Engineer: The surface our nanobody covers is a mostly helical face of a Bacteroidota hemerythrin, where charged and polar side chains surround a few hydrophobic ones.

The target is: MIQQNFKPLKKKKMDKDLIVWSEGYSVHIPEIDEQHKKLISLINRLYNAYLNKKHQSEISQIIKEIKEYAFYHFSTEEKLFEKHNYAEKKEHIEIHNGFIDEINQLVKTHESSSLVLTMKTMTFLQRWLTNHILKEDKKYVGKI

The starting binder is: EVQLVESGGGLVQAGGSLRLSCVASGITDALKSMAWYRQPPGNERDWVATIFDDETTYADSVKGRFTVSRDNAKNTLYLQMNSLEPEDTATYYCWDRANSIWGQGTLVTVSS

The two are predicted to dock like this:
Amino acid sequence: MIQQNFKPLKKKKMDKDLIVWSEGYSVHIPEIDEQHKKLISLINRLYNAYLNKKHQSEISQIIKEIKEYAFYHFSTEEKLFEKHNYAEKKEHIEIHNGFIDEINQLVKTHESSSLVLTMKTMTFLQRWLTNHILKEDKKYVGKI
Amino acid sequence: EVQLVESGGGLVQAGGSLRLSCVASGITDALKSMAWYRQPPGNERDWVATIFDDETTYADSVKGRFTVSRDNAKNTLYLQMNSLEPEDTATYYCWDRANSIWGQGTLVTVSS
């Protein structure tokens, strides 16, 4: 077991990271890197709530935080795309809009009287974010 | 119950202007994160512009000619389209990004 002197998101006996930040994720823009780290931390927090069978209200709040932070983060990137006339702006915004549609669907499903997270949902969030950063966000490195 | 209704489409000559409206009903915060899309005849929907809070982003094909604005008191999103070209002919849709809600669309036809 690992004991930690860091913030509450550092590893304890039951805490696990679904996504682990590495420098391979960096897009060399400090504001965006910090926002990516925040999204990762929110997804890891949801994963631990799932593993620890937390109450539905706590899970619902984390999902809402993920949605709100994703909008904020996409707005930061899209503003930079506009400012720098990023050539693939259209394709990148379409990918953001696709995720927004998926996360809105997740929120709507959660609005039922009981929502049960599944590992399928956690895998979707994991794969979407990691692939988006490593594939799509990397395309704008040195261009915004 | 949430609905978006576009209006202001019509027939216009190339070089002309139109102002589209998208009225939101049943939504108090719908206008915070919105987008305009268009669907040319026989083609897929194509992104035109996005607004988040007061920040706007435009597709390259319309930048400098189209302007998004909103009037929160009227729950209305606008698309001002200037210097219209035949290639702008499409059905224009507003999309509530926050709730994934589409309007019914308004047809714009630009004649040469």

Numbering is sequential along each chain, with no antibody scheme.

Analyst: Every structure here is modelled, and every verdict on binding is a prediction from that model, not a measurement.

Engineer: What does S to A at position 100, in the binder's CDR3, do?

Analyst: The mutant scores far below the starting design. The serine hydrogen-bonds to target D101 and N104, and with alanine the binder cannot be placed reliably. That suggests the hydroxyl helps secure the loop.

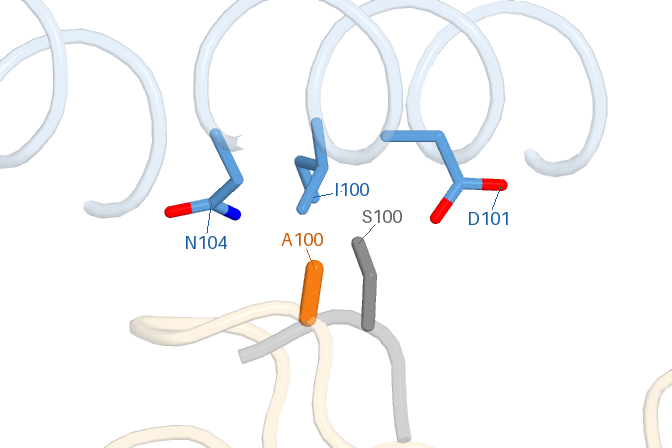
S to A at position 100, with the old side chain gray, the new one orange, and target I100, D101 and N104 blue. Dashes in these pictures mark polar contacts in a single prediction; the description keeps to bonds found in a majority of the models.

Engineer: And Y to E at position 58, in CDR2?

Analyst: Predicted binding is much weaker than at the start, with no convincing docked arrangement. The tyrosine hydrogen-bonds to target K89 through its backbone, which glutamate could also do, so that contact doesn't explain the drop.

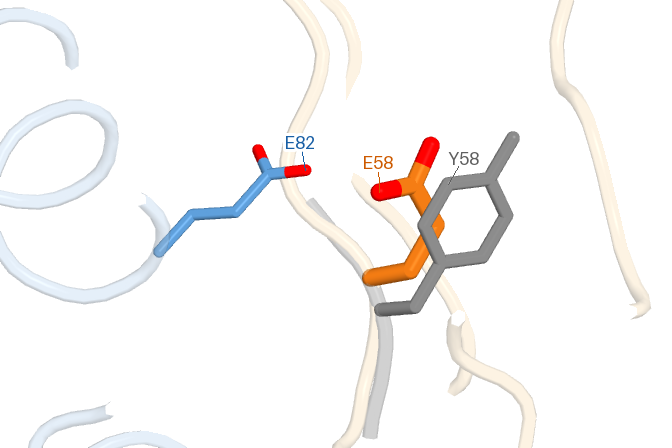
Y to E at position 58, beside target E82.

Engineer: What about E to V at position 55, in the same loop?

Analyst: It scores below the start. Valine cannot replace the glutamate's salt bridge to target K79, which may be why the binder's placement becomes uncertain.

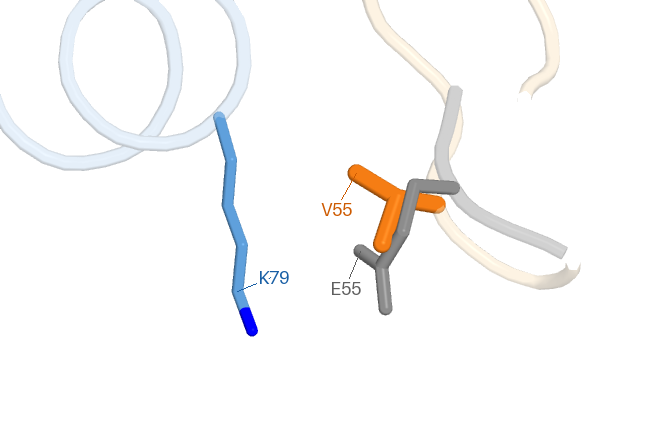
E to V at position 55, beside target K79.

Engineer: Suppose Y to N at position 58 comes with R to G at position 97, in CDR3.

Analyst: The pair scores far below the start and has no dependable fit. Binder R97 forms a salt bridge with target E78, hydrogen-bonds to N97, rests against I100 and reaches N104 through its backbone. Glycine removes that whole side chain, though either mutation could contribute.

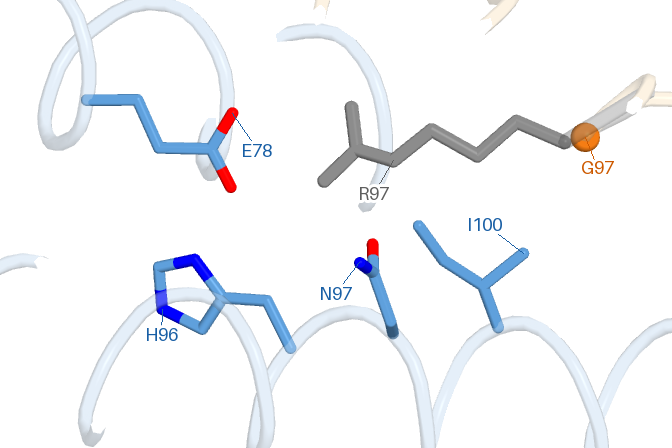
R to G at position 97, overlaid on the earlier pose with target E78, H96, N97 and I100.

Engineer: How about R to P at position 97 with S to G at position 100?

Analyst: Predicted binding is far weaker, so the starting design remains the current lead. No clear binding mode emerges. Both the charge facing target E78 and the hydroxyl facing D101 and N104 are gone, and their effects can't be separated.

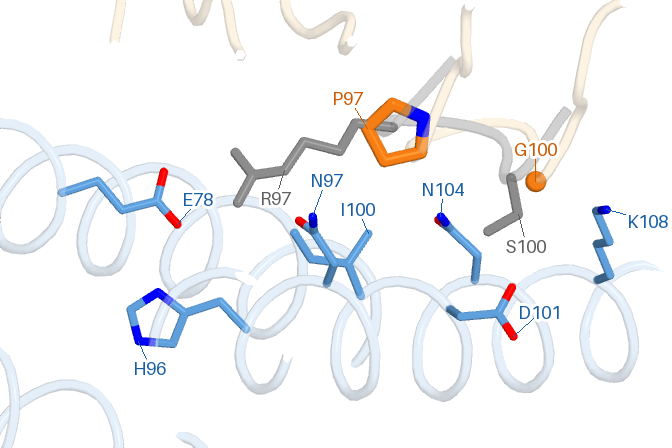
R to P at position 97 and S to G at position 100, overlaid on the earlier pose near target E78, N97, D101 and N104.

Engineer: What comes of N to T at position 99, in CDR3?

Analyst: This mutant scores above the start and becomes the current lead. Asparagine only grazes target N104 and K108, and threonine just brushes N104, while binder A98 loses its backbone hydrogen bond to N104. The contacts don't account for the gain.

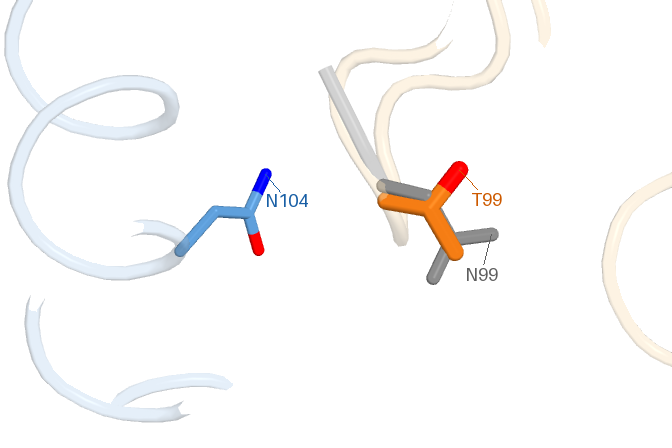
N to T at position 99, beside target N104.

Engineer: With binder T99 kept, what about Y to F at position 58 plus R to F at position 97?

Analyst: That scores far below the current lead, and its position on the target is unresolved. Phenylalanine at 97 cannot pair with target E78, a plausible cause, but position 58 loses a hydroxyl at the same time.

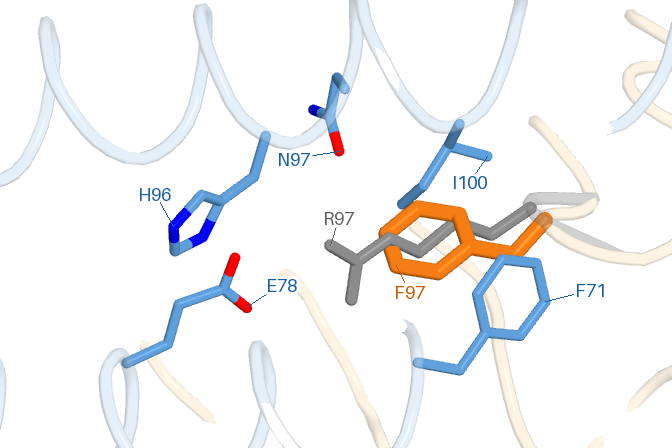
R to F at position 97, overlaid on the earlier pose near target F71, E78, N97 and I100.

Engineer: And E to G at position 55 with A to S at position 98, in CDR3?

Analyst: Predicted binding is much stronger, and both mutations join the current lead. Serine keeps alanine's backbone hydrogen bond to target K67. Glycine gives up the contact with target K79, but binder D54 now forms a salt bridge to that lysine, and binder F52 settles against target E78 and K79. Glycine may let CDR2 adjust in a way valine doesn't, though neither mutation is seen alone.

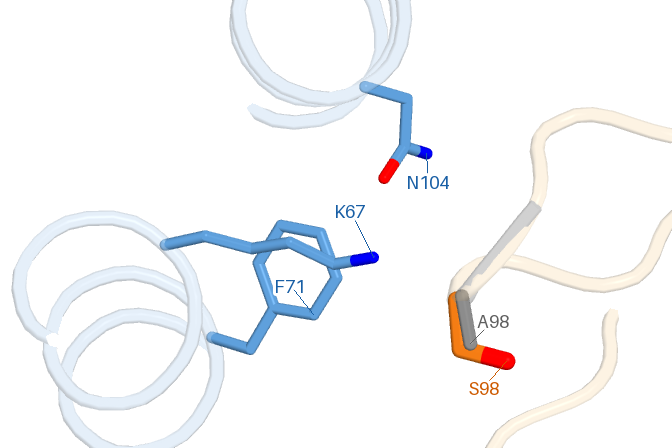
A to S at position 98, with target K67, F71 and N104.

Engineer: What if that serine changes again, S to R at position 98?

Analyst: It scores about level with the current lead, so serine stays. Arginine retains the backbone bond to target K67, adds a salt bridge to E68 and leans on F71, while binder W95 loses touch with target I100. Extra contacts need not bring a net gain.

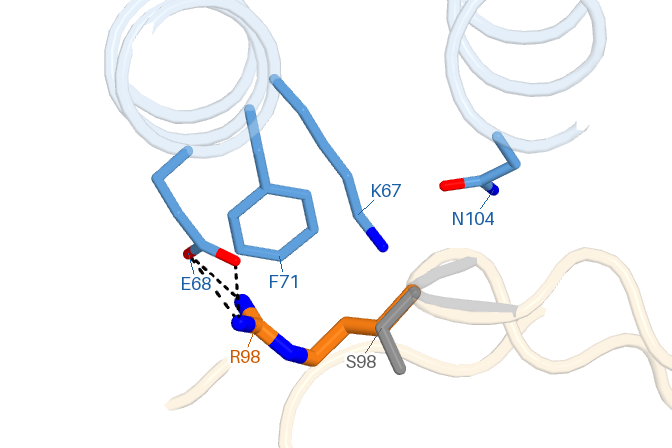
S to R at position 98, with target K67, E68, F71 and N104.

Engineer: How does R to D at position 97 fare?

Analyst: It scores far below the current lead, without a trustworthy placement. Aspartate puts a negative charge where arginine pairs with target E78, probably turning attraction into repulsion.

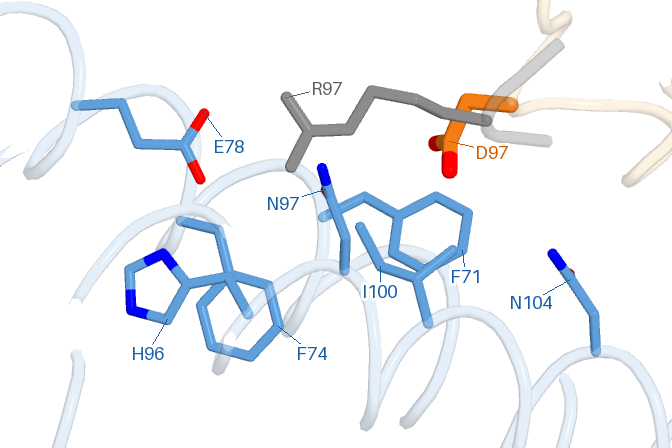
R to D at position 97, overlaid on the earlier pose near target F74, E78, N97 and I100.

Engineer: And W to N at position 95, in CDR3?

Analyst: Predicted binding is weaker than the current lead's. Tryptophan's broad ring lies against target N97 and I100, whereas the smaller asparagine makes no lasting contact. Binder S33 picks up a contact with target F71, apparently too little to compensate.

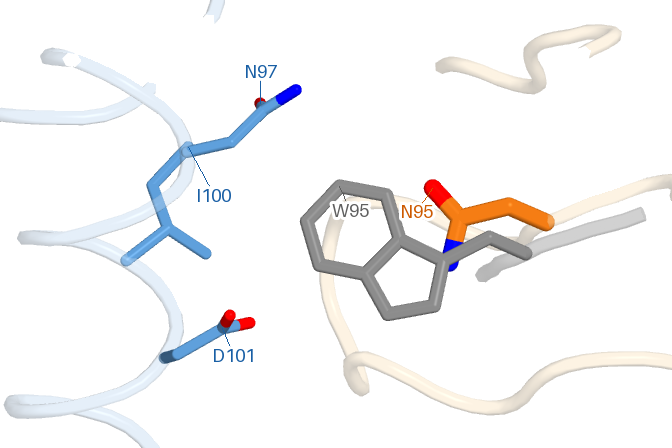
W to N at position 95, with target N97, I100 and D101.

Engineer: What does F to Y at position 52, in CDR2, give?

Analyst: It scores above the current lead and is carried forward. The ring still lies against target S75, E78 and K79, and there is now a hydrogen bond to E78. The added hydroxyl likely suits this spot because it engages the carboxylate without sacrificing packing.

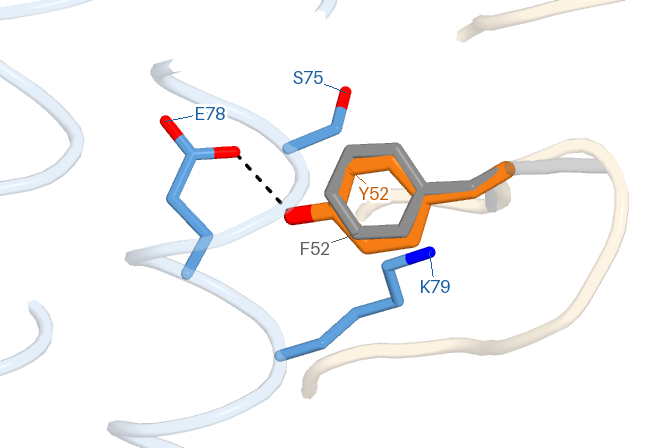
F to Y at position 52, with target S75, E78 and K79.

Engineer: On that background, what about R to S at position 97?

Analyst: Predicted binding is far weaker, and the modelled complex is unreliable. Serine is uncharged and presumably too short to span target E78, N97 and I100 as arginine does.

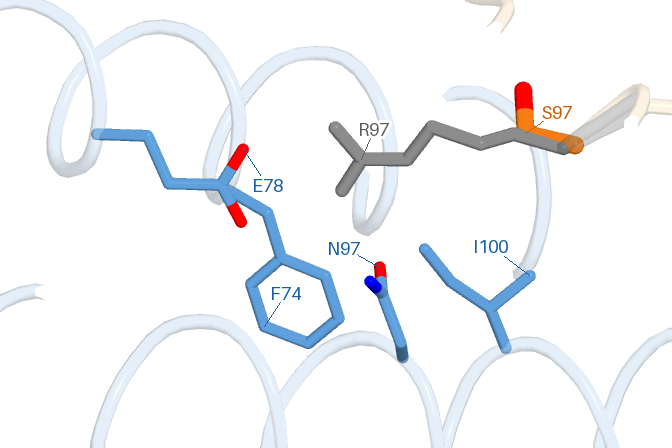
R to S at position 97, overlaid on the earlier pose with target F74, E78, N97 and I100.

Engineer: And R to H at position 97?

Analyst: The mutant scores below the current lead. Histidine preserves the packing against target I100 and the backbone bond to N104, but loses the salt bridge to E78 and the hydrogen bond to N97. Bulk seems to do part of arginine's job, with reach and charge supplying the rest.

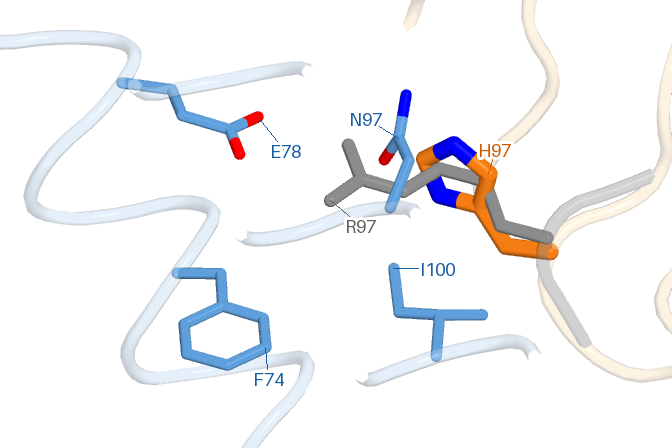
R to H at position 97, with target F74, E78, N97 and I100.

Engineer: What happens with Y to I at position 52?

Analyst: Predicted binding is much weaker than the current lead's. Isoleucine touches target S75 but no longer E78 or K79. Other contacts go too: binder T57 with target E78, binder Y58's backbone with target E82, and binder R97's hydrogen bond with target N97. The aromatic ring may therefore help seat the surrounding interface.

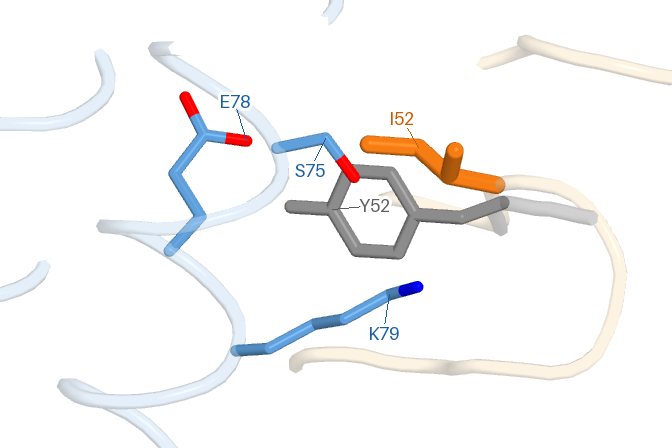
Y to I at position 52, with target S75, E78 and K79.

Engineer: Which design is best overall?

Analyst: The one carrying F to Y at position 52, E to G at position 55, A to S at position 98 and N to T at position 99. It scores far above the start, and its interface is predicted with confidence.

Its sequence is: EVQLVESGGGLVQAGGSLRLSCVASGITDALKSMAWYRQPPGNERDWVATIYDDGTTYADSVKGRFTVSRDNAKNTLYLQMNSLEPEDTATYYCWDRSTSIWGQGTLVTVSS

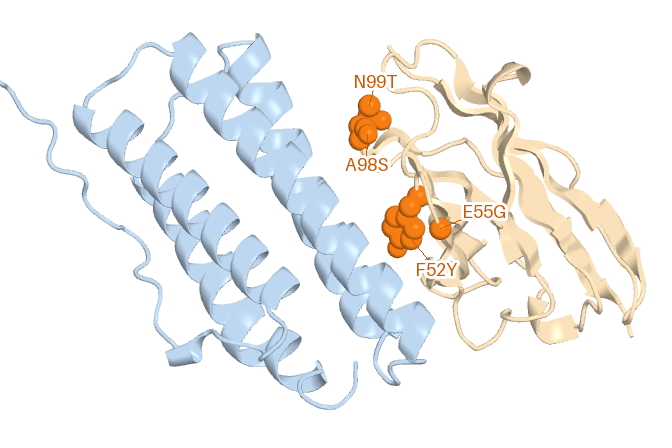
The whole final complex, with the target pale blue, the binder pale orange and side chains that differ from the start as orange spheres.

Engineer: So what does this target want from a binder?

Analyst: In CDR3, the predictions favor a long, positive arginine at 97 for target E78, N97 and I100, a serine hydroxyl at 100 for target D101 and N104, and a broad tryptophan at 95 over target N97 and I100. Binder position 98 holds target K67 through its backbone and accepts serine or arginine. Threonine is preferred to asparagine at 99, for unclear reasons.

In CDR2, they favor an aromatic ring at 52, preferably tyrosine to bond with target E78, and keeping tyrosine at 58. Glycine at 55, supported only together with serine at 98, accompanies a salt bridge from binder D54 to target K79. The framework contributes too, though no mutation probes it: binder W47 covers target K90, I93 and E94, while binder D46, D60 and K63 pair with target K90, K89 and E82, respectively.

The predictions argue against replacing binder R97, removing the hydroxyl at 100, trading the rings at 52 or 95 for smaller side chains, or placing valine at 55 or glutamate at 58.